# Reading the interface of a flavodoxin minibinder

The starting design is a helical minibinder of 78 residues that sits against loops of a Bacillota flavodoxin.

Target sequence: MNIEVRYYSKSGNTKKIADAIAKQAGISAKPIHEPMQGKVDILFLGTGLYAFDIDPELKKYILTLNPANIKKVVVFSTAAIVKSAYEKTKKYLQDQGLTVSDAEYHCPGHYMILRTGRPNSDDIKKAEQFAKSIINSL

Starting design: DEEEEVIRMLERLAKKLPDDILEKLFMLVLSLGRASEGELRRKVEEFMDKYGISEEIRRKIRKMALKFWRFHRKRLAQ

Here is the predicted structure of the unmutated complex.
């Protein structure tokens, strides 16, 4: 079982969640520019959606993904205004031919004066539980 | 609560406005945290005139701007 965790995080919010997920898989989370090698069974892909659309850098990254090398993508996100980046991120991934899990994780992320203090320790604990659930179901 | 209400109003506006216009509106309201309510209302009207905002959307912007501004002012006082 080859598990990878990749994230795009301007503020560090999504990185906190990526680190929690990677810890459960016994690996390190890496930013999206870090290459993956070989076949990947599960890619955990994380992004922030603070107020608006997903970042063009994430869209660009998704276009570099080869469906032949990635069995399934599991999305996680932090968001301030919308609840989750899952639906938008899933669409771009599916347009690229990737298989996207129905199971996803999201939590609030601090943006300016909104969602102060989020992700907090409870958000991190829930991300760990989510990662365990995904990993144990394999 | 008051923050969640503001977030819901912003989310609804995000469905009706281009993202760049909504971000400019967001930043306008934050810039007026120490201004009077009258000045807020005047600046929001000027903003909506500048971007040709429809009357239907103007009602939503006025309501959101006032509630967001009140929330912002409370945080500035802390």
């Amino acid at each position: 079982m080859n598990i990878e965790v990749r994230y795009y995080s301007k503020s560090g919010n999504t990185k906190k969640i990526a680190d929690a997920i990677a810890k459960q898989a016994g690996i390190s989370a890496k930013p999206i520019h870090e290459p993956m090698q070989g076949k990947v069974d599960i890619l955990f892909l994380g992004t922030g959606l603070y107020a608006f659309d997903i970042d063009p850098e994430l869209k660009k990254y998704i276009l570099t993904l080869n469906p032949a090398n990635i069995k399934k993508v599991v999305v996680f996100s932090t968001a301030a205004i919308v609840k989750s980046a899952y639906e938008k991120t899933k669409k771009y991934l599916q347009d690229q031919g990737l298989t996207v899990s129905d199971a996803e994780y999201h939590c609030p992320g601090h943006y300016m004066i909104l969602r102060t203090g989020r992700p907090n320790s409870d958000d991190i604990k829930k991300a760990e539980q989510f990662a365990k659930s995904i990993i144990n179901s394999l | 609560d008051e923050e969640e209400e503001v977030i819901r109003m912003l989310e609804r506006l995000a469905k009706k406005l281009p993202d760049d216009i909504l971000e400019k509106l967001f930043m306008l309201v934050l810039s007026l945290g120490r201004a009077s309510e009258g000045e807020l209302r005047r600046k929001v009207e000027e903003f909506m005139d500048k971007y040709g905002i429809s009357e239907e959307i103007r009602r939503k912007i006025r309501k959101m701007a006032l509630k967001f501004w009140r929330f912002h002012r409370k945080r500035l006082a802390q």

The binder's helix 1 lies against target Ile81, Leu114 and Arg115. Helix 2 reaches from target Phe52 to the loop around Met112, and helix 4 meets target Ile113. All structures and binding outcomes here are computed, not measured.

Each round edits the reference, meaning the best design so far. Edits carry forward only when they produce a new reference.

## Round 1: E23H

Problem: Binder Glu23, on helix 2, rests against target Phe52. What does histidine do here?

Solution: The variant is expected to be a much stronger binder and becomes the reference. His23 keeps target Phe52, adds Ala51 and hydrogen-bonds to Tyr111. Its polar ring probably suits a site offering both packing and a hydrogen-bond partner.

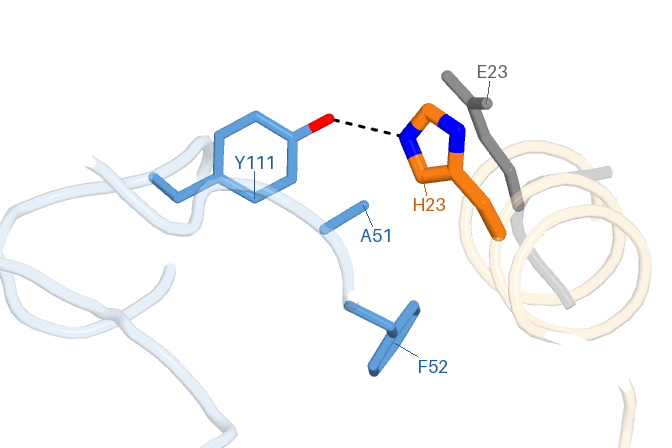
E23H beside target Ala51, Phe52 and Tyr111, with the old side chain gray, the new one orange and target residues blue. Each close-up shows one of several predicted models, with close polar atoms joined by dashes; the text goes by what most predictions agree on, which may be fewer bonds.

## Round 2: V6I and A14S

Problem: On binder helix 1, Val6 has no lasting target contact, while Ala14 touches target Phe52. How do isoleucine and serine, respectively, compare?

Solution: Predicted binding is about the same, so the reference stays. Ile6 also makes no lasting contact and Ser14 still meets target Phe52, leaving the interface similar.

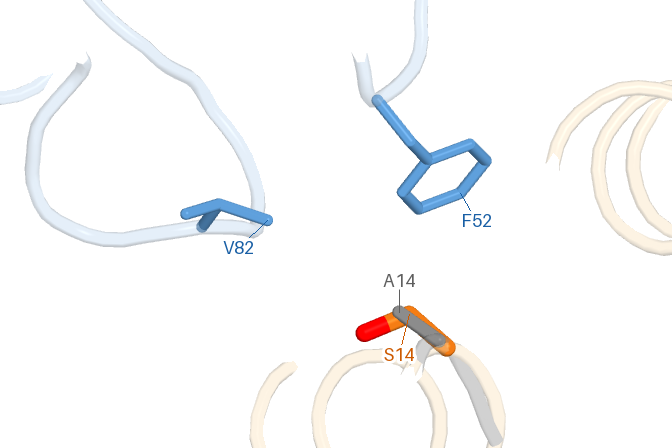
A14S with target Phe52 and Val82.

## Round 3: L30T

Problem: Binder Leu30, on helix 2, nestles against target Met112 and Ile113. What follows from threonine?

Solution: A much weaker binder is expected. Thr30 only grazes target Met112 and loses Ile113, probably being too short for these hydrophobic neighbors.

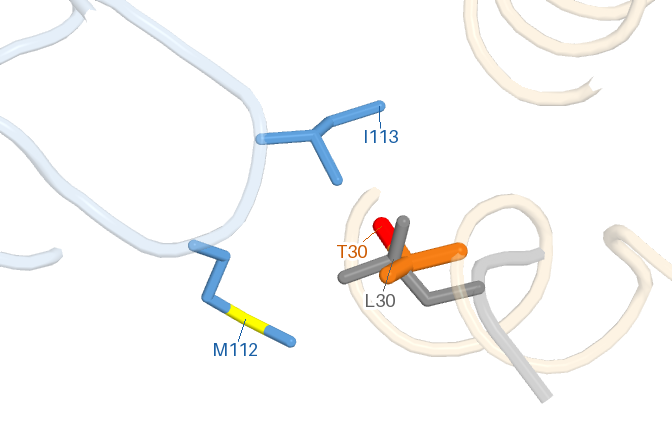
L30T with target Met112 and Ile113.

## Round 4: R75M

Problem: Binder Arg75, on helix 4, touches target Ile113 and hydrogen-bonds to Thr116. How does methionine fare?

Solution: It is expected to give a comparable binder and is not kept. Met75 makes no persistent target contact, suggesting that the arginine's interactions contribute little.

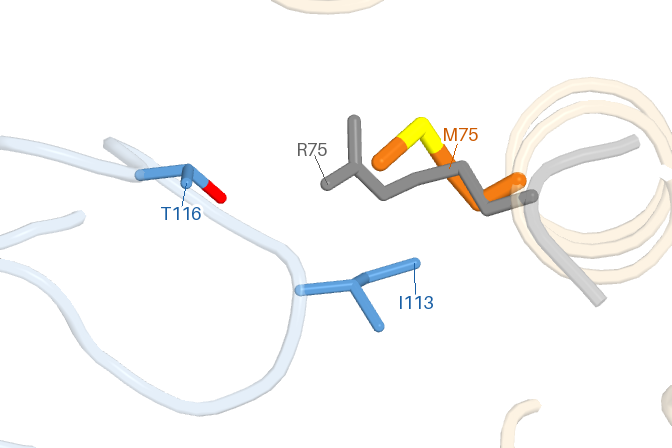
R75M with target Ile113 and Thr116.

## Round 5: L30A

Problem: What if binder Leu30, lying against target Met112 and Ile113, becomes alanine?

Solution: This design is expected to be a far weaker binder. Ala30 merely brushes target Met112. Since alanine is nonpolar, lost reach explains this and the threonine result better than polarity does.

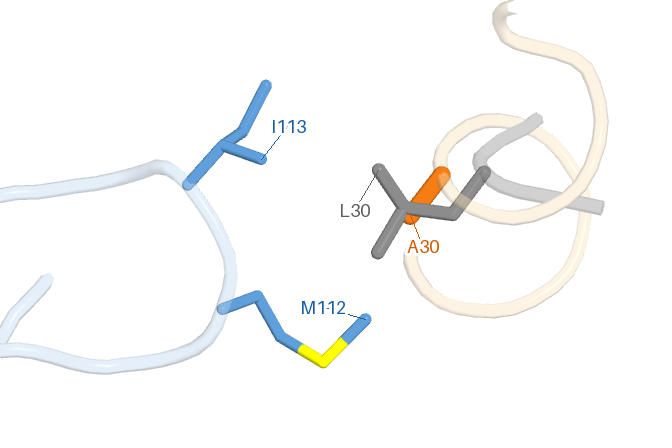
L30A with target Met112 and Ile113.

## Round 6: F71I

Problem: Binder Phe71, on helix 4, leans on target Ile113. What is the effect of isoleucine?

Solution: The prediction is a much weaker binder. Ile71 hardly reaches target Ile113, although binder Arg75 gains a hydrogen bond to that residue's backbone. The bond apparently cannot replace the ring's packing.

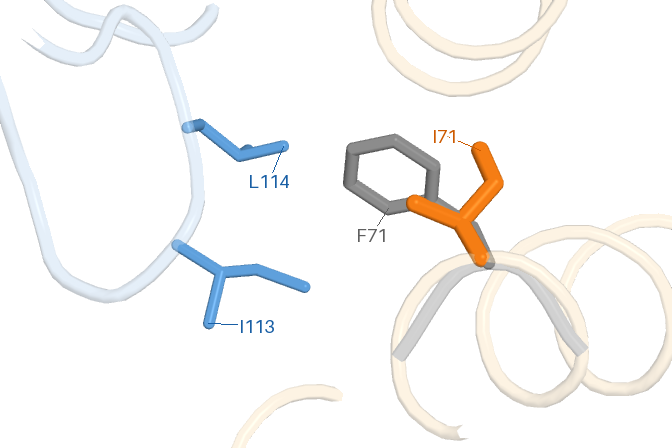
F71I with target Ile113 and Leu114.

## Round 7: D19K and L30A

Problem: Binder Asp19, on helix 2, touches target Phe52 and the similarly charged Asp53, and forms a salt bridge with Lys88. Binder Leu30 meets target Met112 and Ile113. What happens with Lys19 and Ala30 together?

Solution: The pair is expected to make a weaker binder. Lys19 retains only target Phe52, and Ala30 skims Met112. Binder Leu10 and Phe26 gain contact with target Phe52 as binder Ala14 loses it. The setback is smaller than with L30A alone, perhaps because lysine removes the repulsion from target Asp53.

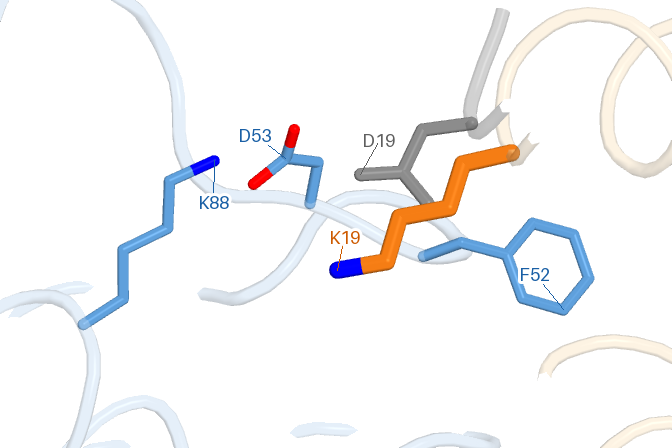
D19K with target Phe52, Asp53 and Lys88.

## Round 8: E3W and D19N

Problem: Binder Glu3, on helix 1, touches target Leu114 and hydrogen-bonds to the Arg115 backbone. Binder Asp19 adjoins target Phe52, Asp53 and Lys88. How do Trp3 and Asn19 fare?

Solution: A far weaker binder is expected. The design cannot be placed reliably on the target, so no contacts explain the result or separate the edits.

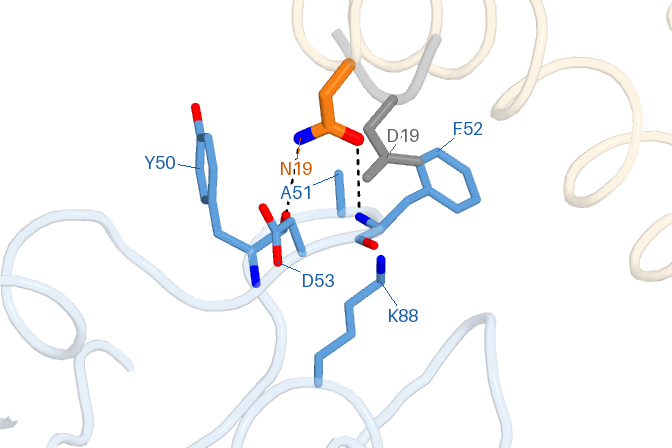
D19N with target Tyr50, Ala51, Phe52, Asp53 and Lys88.

## Round 9: E3V

Problem: Binder Glu3 engages target Leu114 and the Arg115 backbone. What does valine change?

Solution: Valine is expected to yield a much weaker binder, again with an uncertain placement. Its side chain cannot hydrogen-bond, which suggests that glutamate's bond helps anchor helix 1.

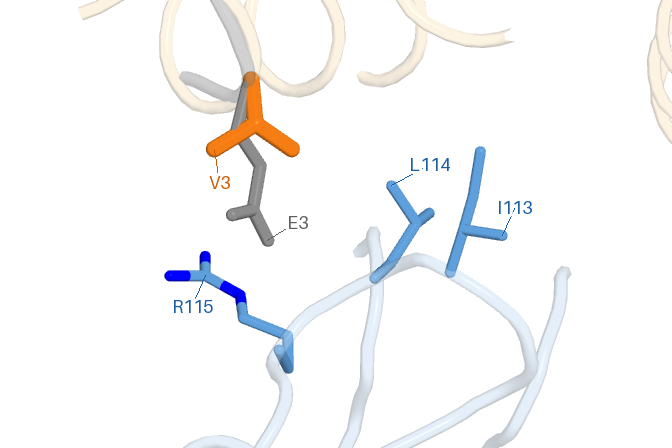
E3V with target Ile113, Leu114 and Arg115.

## Round 10: E4R and L30Y

Problem: Binder Glu4, on helix 1, forms a salt bridge with target Arg115, and binder Leu30 contacts target Met112 and Ile113. What comes of Arg4 with Tyr30?

Solution: Together they are expected to give a far weaker binder. Arg4 has no stable target contact, and Tyr30 keeps only target Met112. Charge reversal and an ill-fitting ring could each contribute.

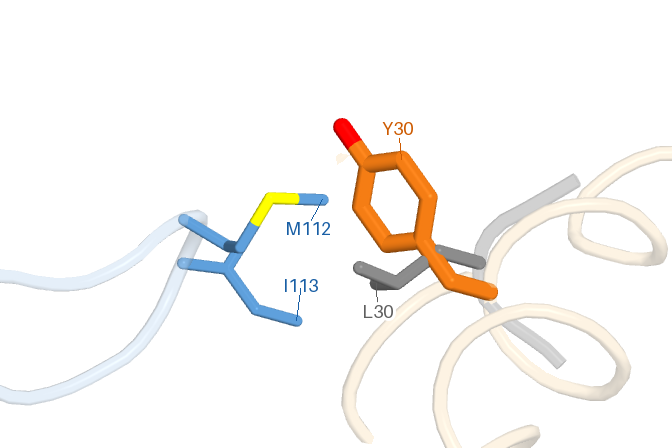
L30Y with target Met112 and Ile113.

## Round 11: A14S and L22M

Problem: Binder Ala14, on helix 1, and Leu22, on helix 2, both touch target Phe52. How do Ser14 and Met22 compare?

Solution: A stronger binder is expected, and both edits enter the reference. Both residues still meet target Phe52, now joined by binder Phe26, while binder Glu11 gains target Ile81 and Val82. Flexible methionine may let the helices settle closer. A14S made little difference alongside V6I, but L22M is not tested alone.

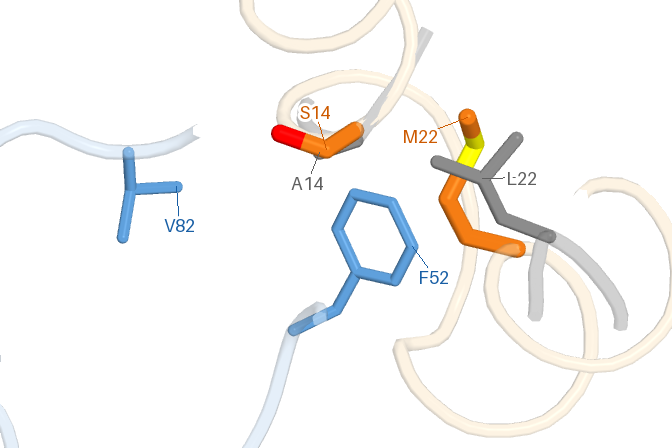
A14S and L22M with target Phe52 and Val82.

## Round 12: F71V

Problem: What happens when valine replaces binder Phe71 against target Ile113?

Solution: The result is expected to be a weaker binder. Val71 scarcely contacts target Ile113. Binder Glu11 loses target Ile81 and Val82, and binder Arg75 loses its bond to target Thr116. Like isoleucine, valine seems too short.

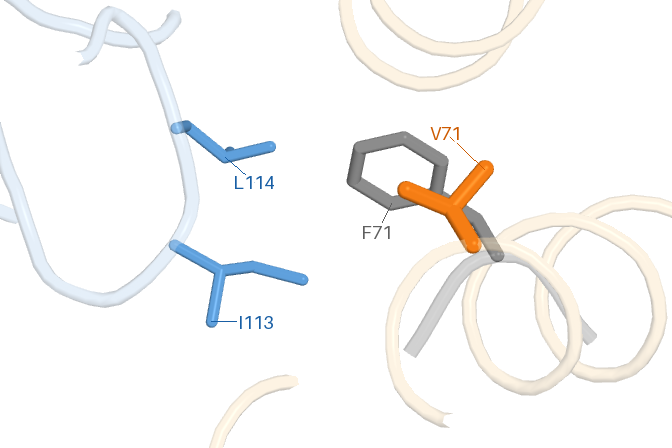
F71V with target Ile113 and Leu114.

## Round 13: D19A

Problem: Binder Asp19 touches target Phe52 and Asp53 and pairs with Lys88. What follows from alanine?

Solution: This variant is expected to be a stronger binder and becomes the reference. Ala19 keeps target Phe52 and Asp53, while binder Glu11 loses target Ile81. Relief from charge repulsion probably outweighs the lost salt bridge.

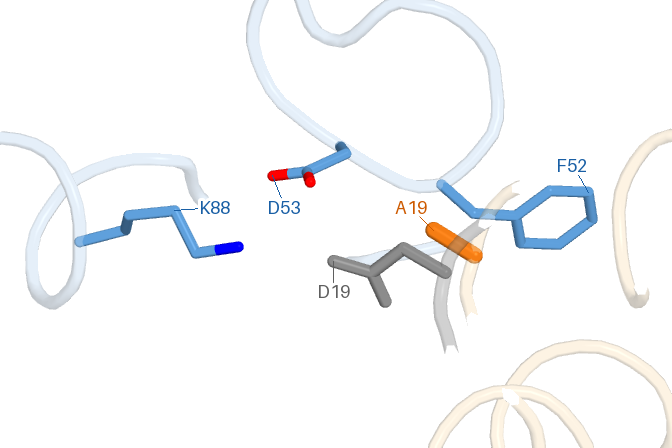
D19A with target Phe52, Asp53 and Lys88.

## Round 14: E3R and M22S

Problem: Binder Glu3 meets target Leu114 and the Arg115 backbone, and binder Met22 rests on target Phe52. What do Arg3 and Ser22 do?

Solution: The expectation is a much weaker binder. No reliable bound arrangement emerges. Arg3 may repel target Arg115 and Ser22 may give up packing, but their effects cannot be separated.

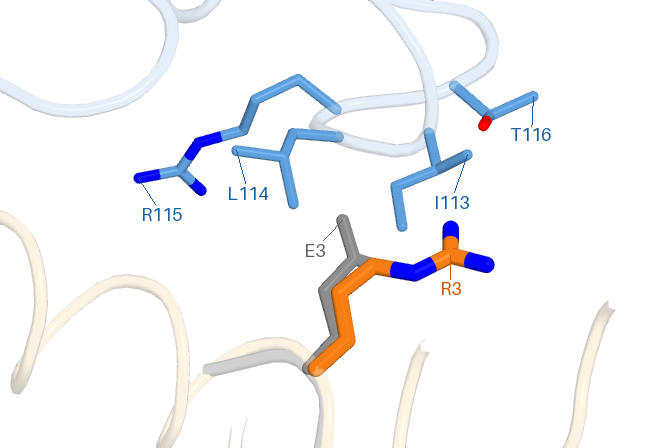
E3R with target Ile113, Leu114, Arg115 and Thr116.

## Round 15: H23F

Problem: Binder His23 touches target Ala51 and Phe52 and hydrogen-bonds to Tyr111. How does phenylalanine compare?

Solution: It is expected to make a weaker binder. Phe23 retains only target Ala51, suggesting that histidine's polar nitrogens matter beyond its flat shape.

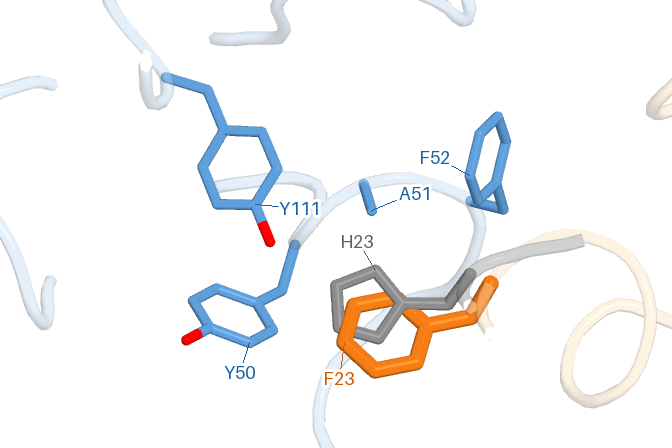
H23F with target Tyr50, Ala51, Phe52 and Tyr111.

## Round 16: F26I

Problem: Binder Phe26, on helix 2, sits among target Phe52, Ile81, Tyr111, Met112 and Leu114. What does isoleucine do there?

Solution: A far weaker binder is predicted. Ile26 reaches only target Phe52. Binder Glu3, Ala19 and His23 also lose target Leu114, Asp53 and Ala51, respectively. The broad ring probably seats the binder across these loops.

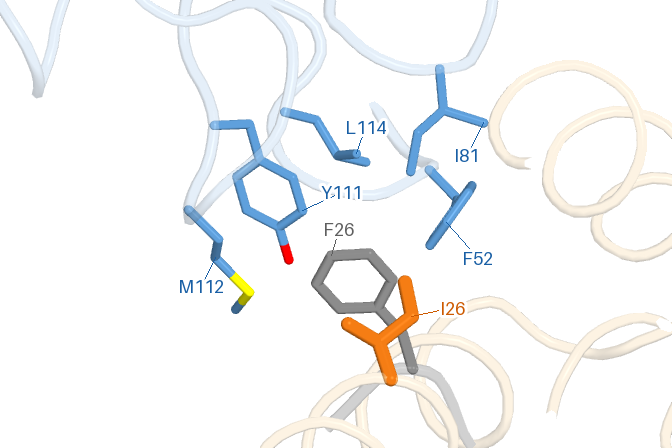
F26I with target Phe52, Ile81, Tyr111, Met112 and Leu114.

## Round 17: H72L

Problem: Binder His72, on helix 4, lies against target Ile113. What is the effect of leucine?

Solution: The design is expected to be a much weaker binder. Leu72 still touches target Ile113, so that contact does not explain the result. Binder Leu30 and Phe68 lose that same residue, and binder His23 loses target Phe52, hinting at shifted helices.

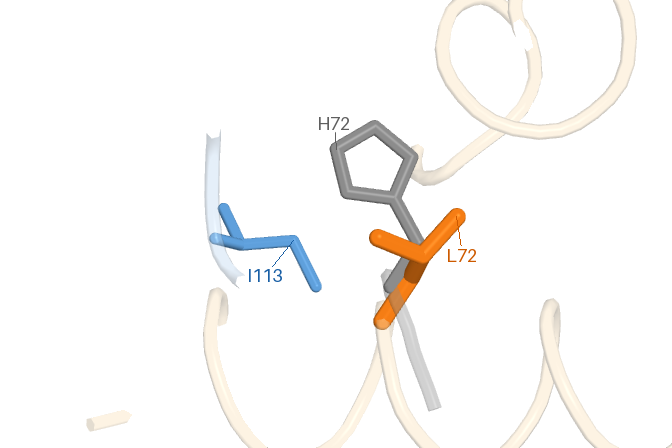
H72L with target Ile113.

## Round 18: H23I

Problem: What if isoleucine replaces binder His23, which engages target Ala51, Phe52 and Tyr111?

Solution: A weaker binder is expected. Ile23 holds only target Phe52. As with glutamate and phenylalanine, the missing hydrogen bond to target Tyr111 is a likely cause.

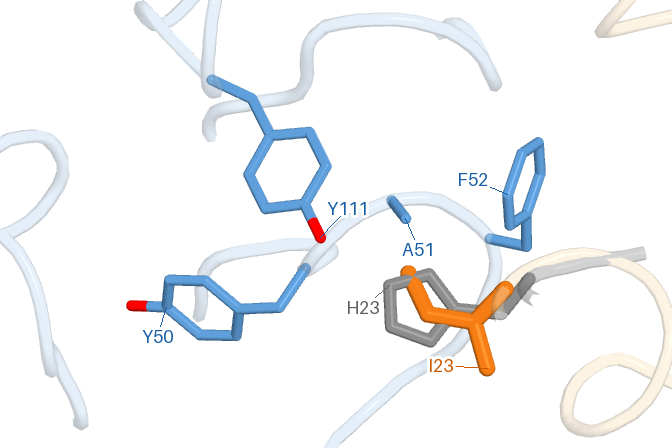
H23I with target Tyr50, Ala51, Phe52 and Tyr111.

## What this target wants

The best design comes from round 13 and carries A14S, D19A, L22M and E23H. It is expected to be a much stronger binder than the start.

Final design: DEEEEVIRMLERLSKKLPADIMHKLFMLVLSLGRASEGELRRKVEEFMDKYGISEEIRRKIRKMALKFWRFHRKRLAQ

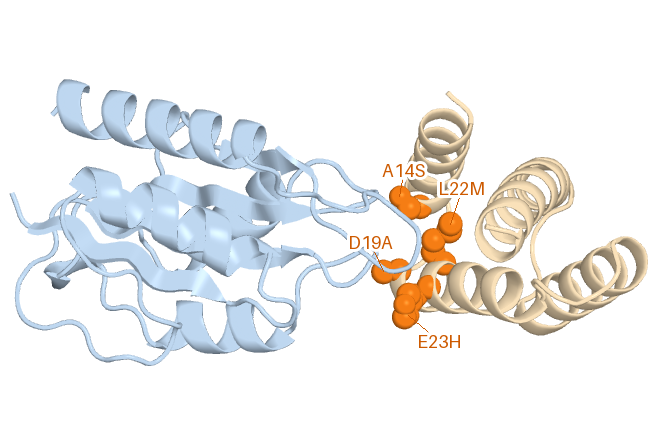
The final complex, with the target pale blue, the binder pale orange and side chains that differ from the start as orange spheres.

The predictions favor large hydrophobic side chains that fit the target's loops: binder Phe26 at the center, Leu30 against target Met112 and Ile113, and binder Phe71 against target Ile113. They also prefer histidine to leucine at binder position 72.

Near target Phe52, they favor binder His23, which both packs and hydrogen-bonds, an uncharged Ala19, and Met22 together with Ser14. Near target Arg115, they favor binder Glu3 and, less certainly, Glu4. Binder position 75 appears more tolerant.

The predictions argue against shrinking binder positions 26, 30 or 71, giving up the hydrogen bonds at positions 3 and 23, or placing a negative charge beside target Asp53.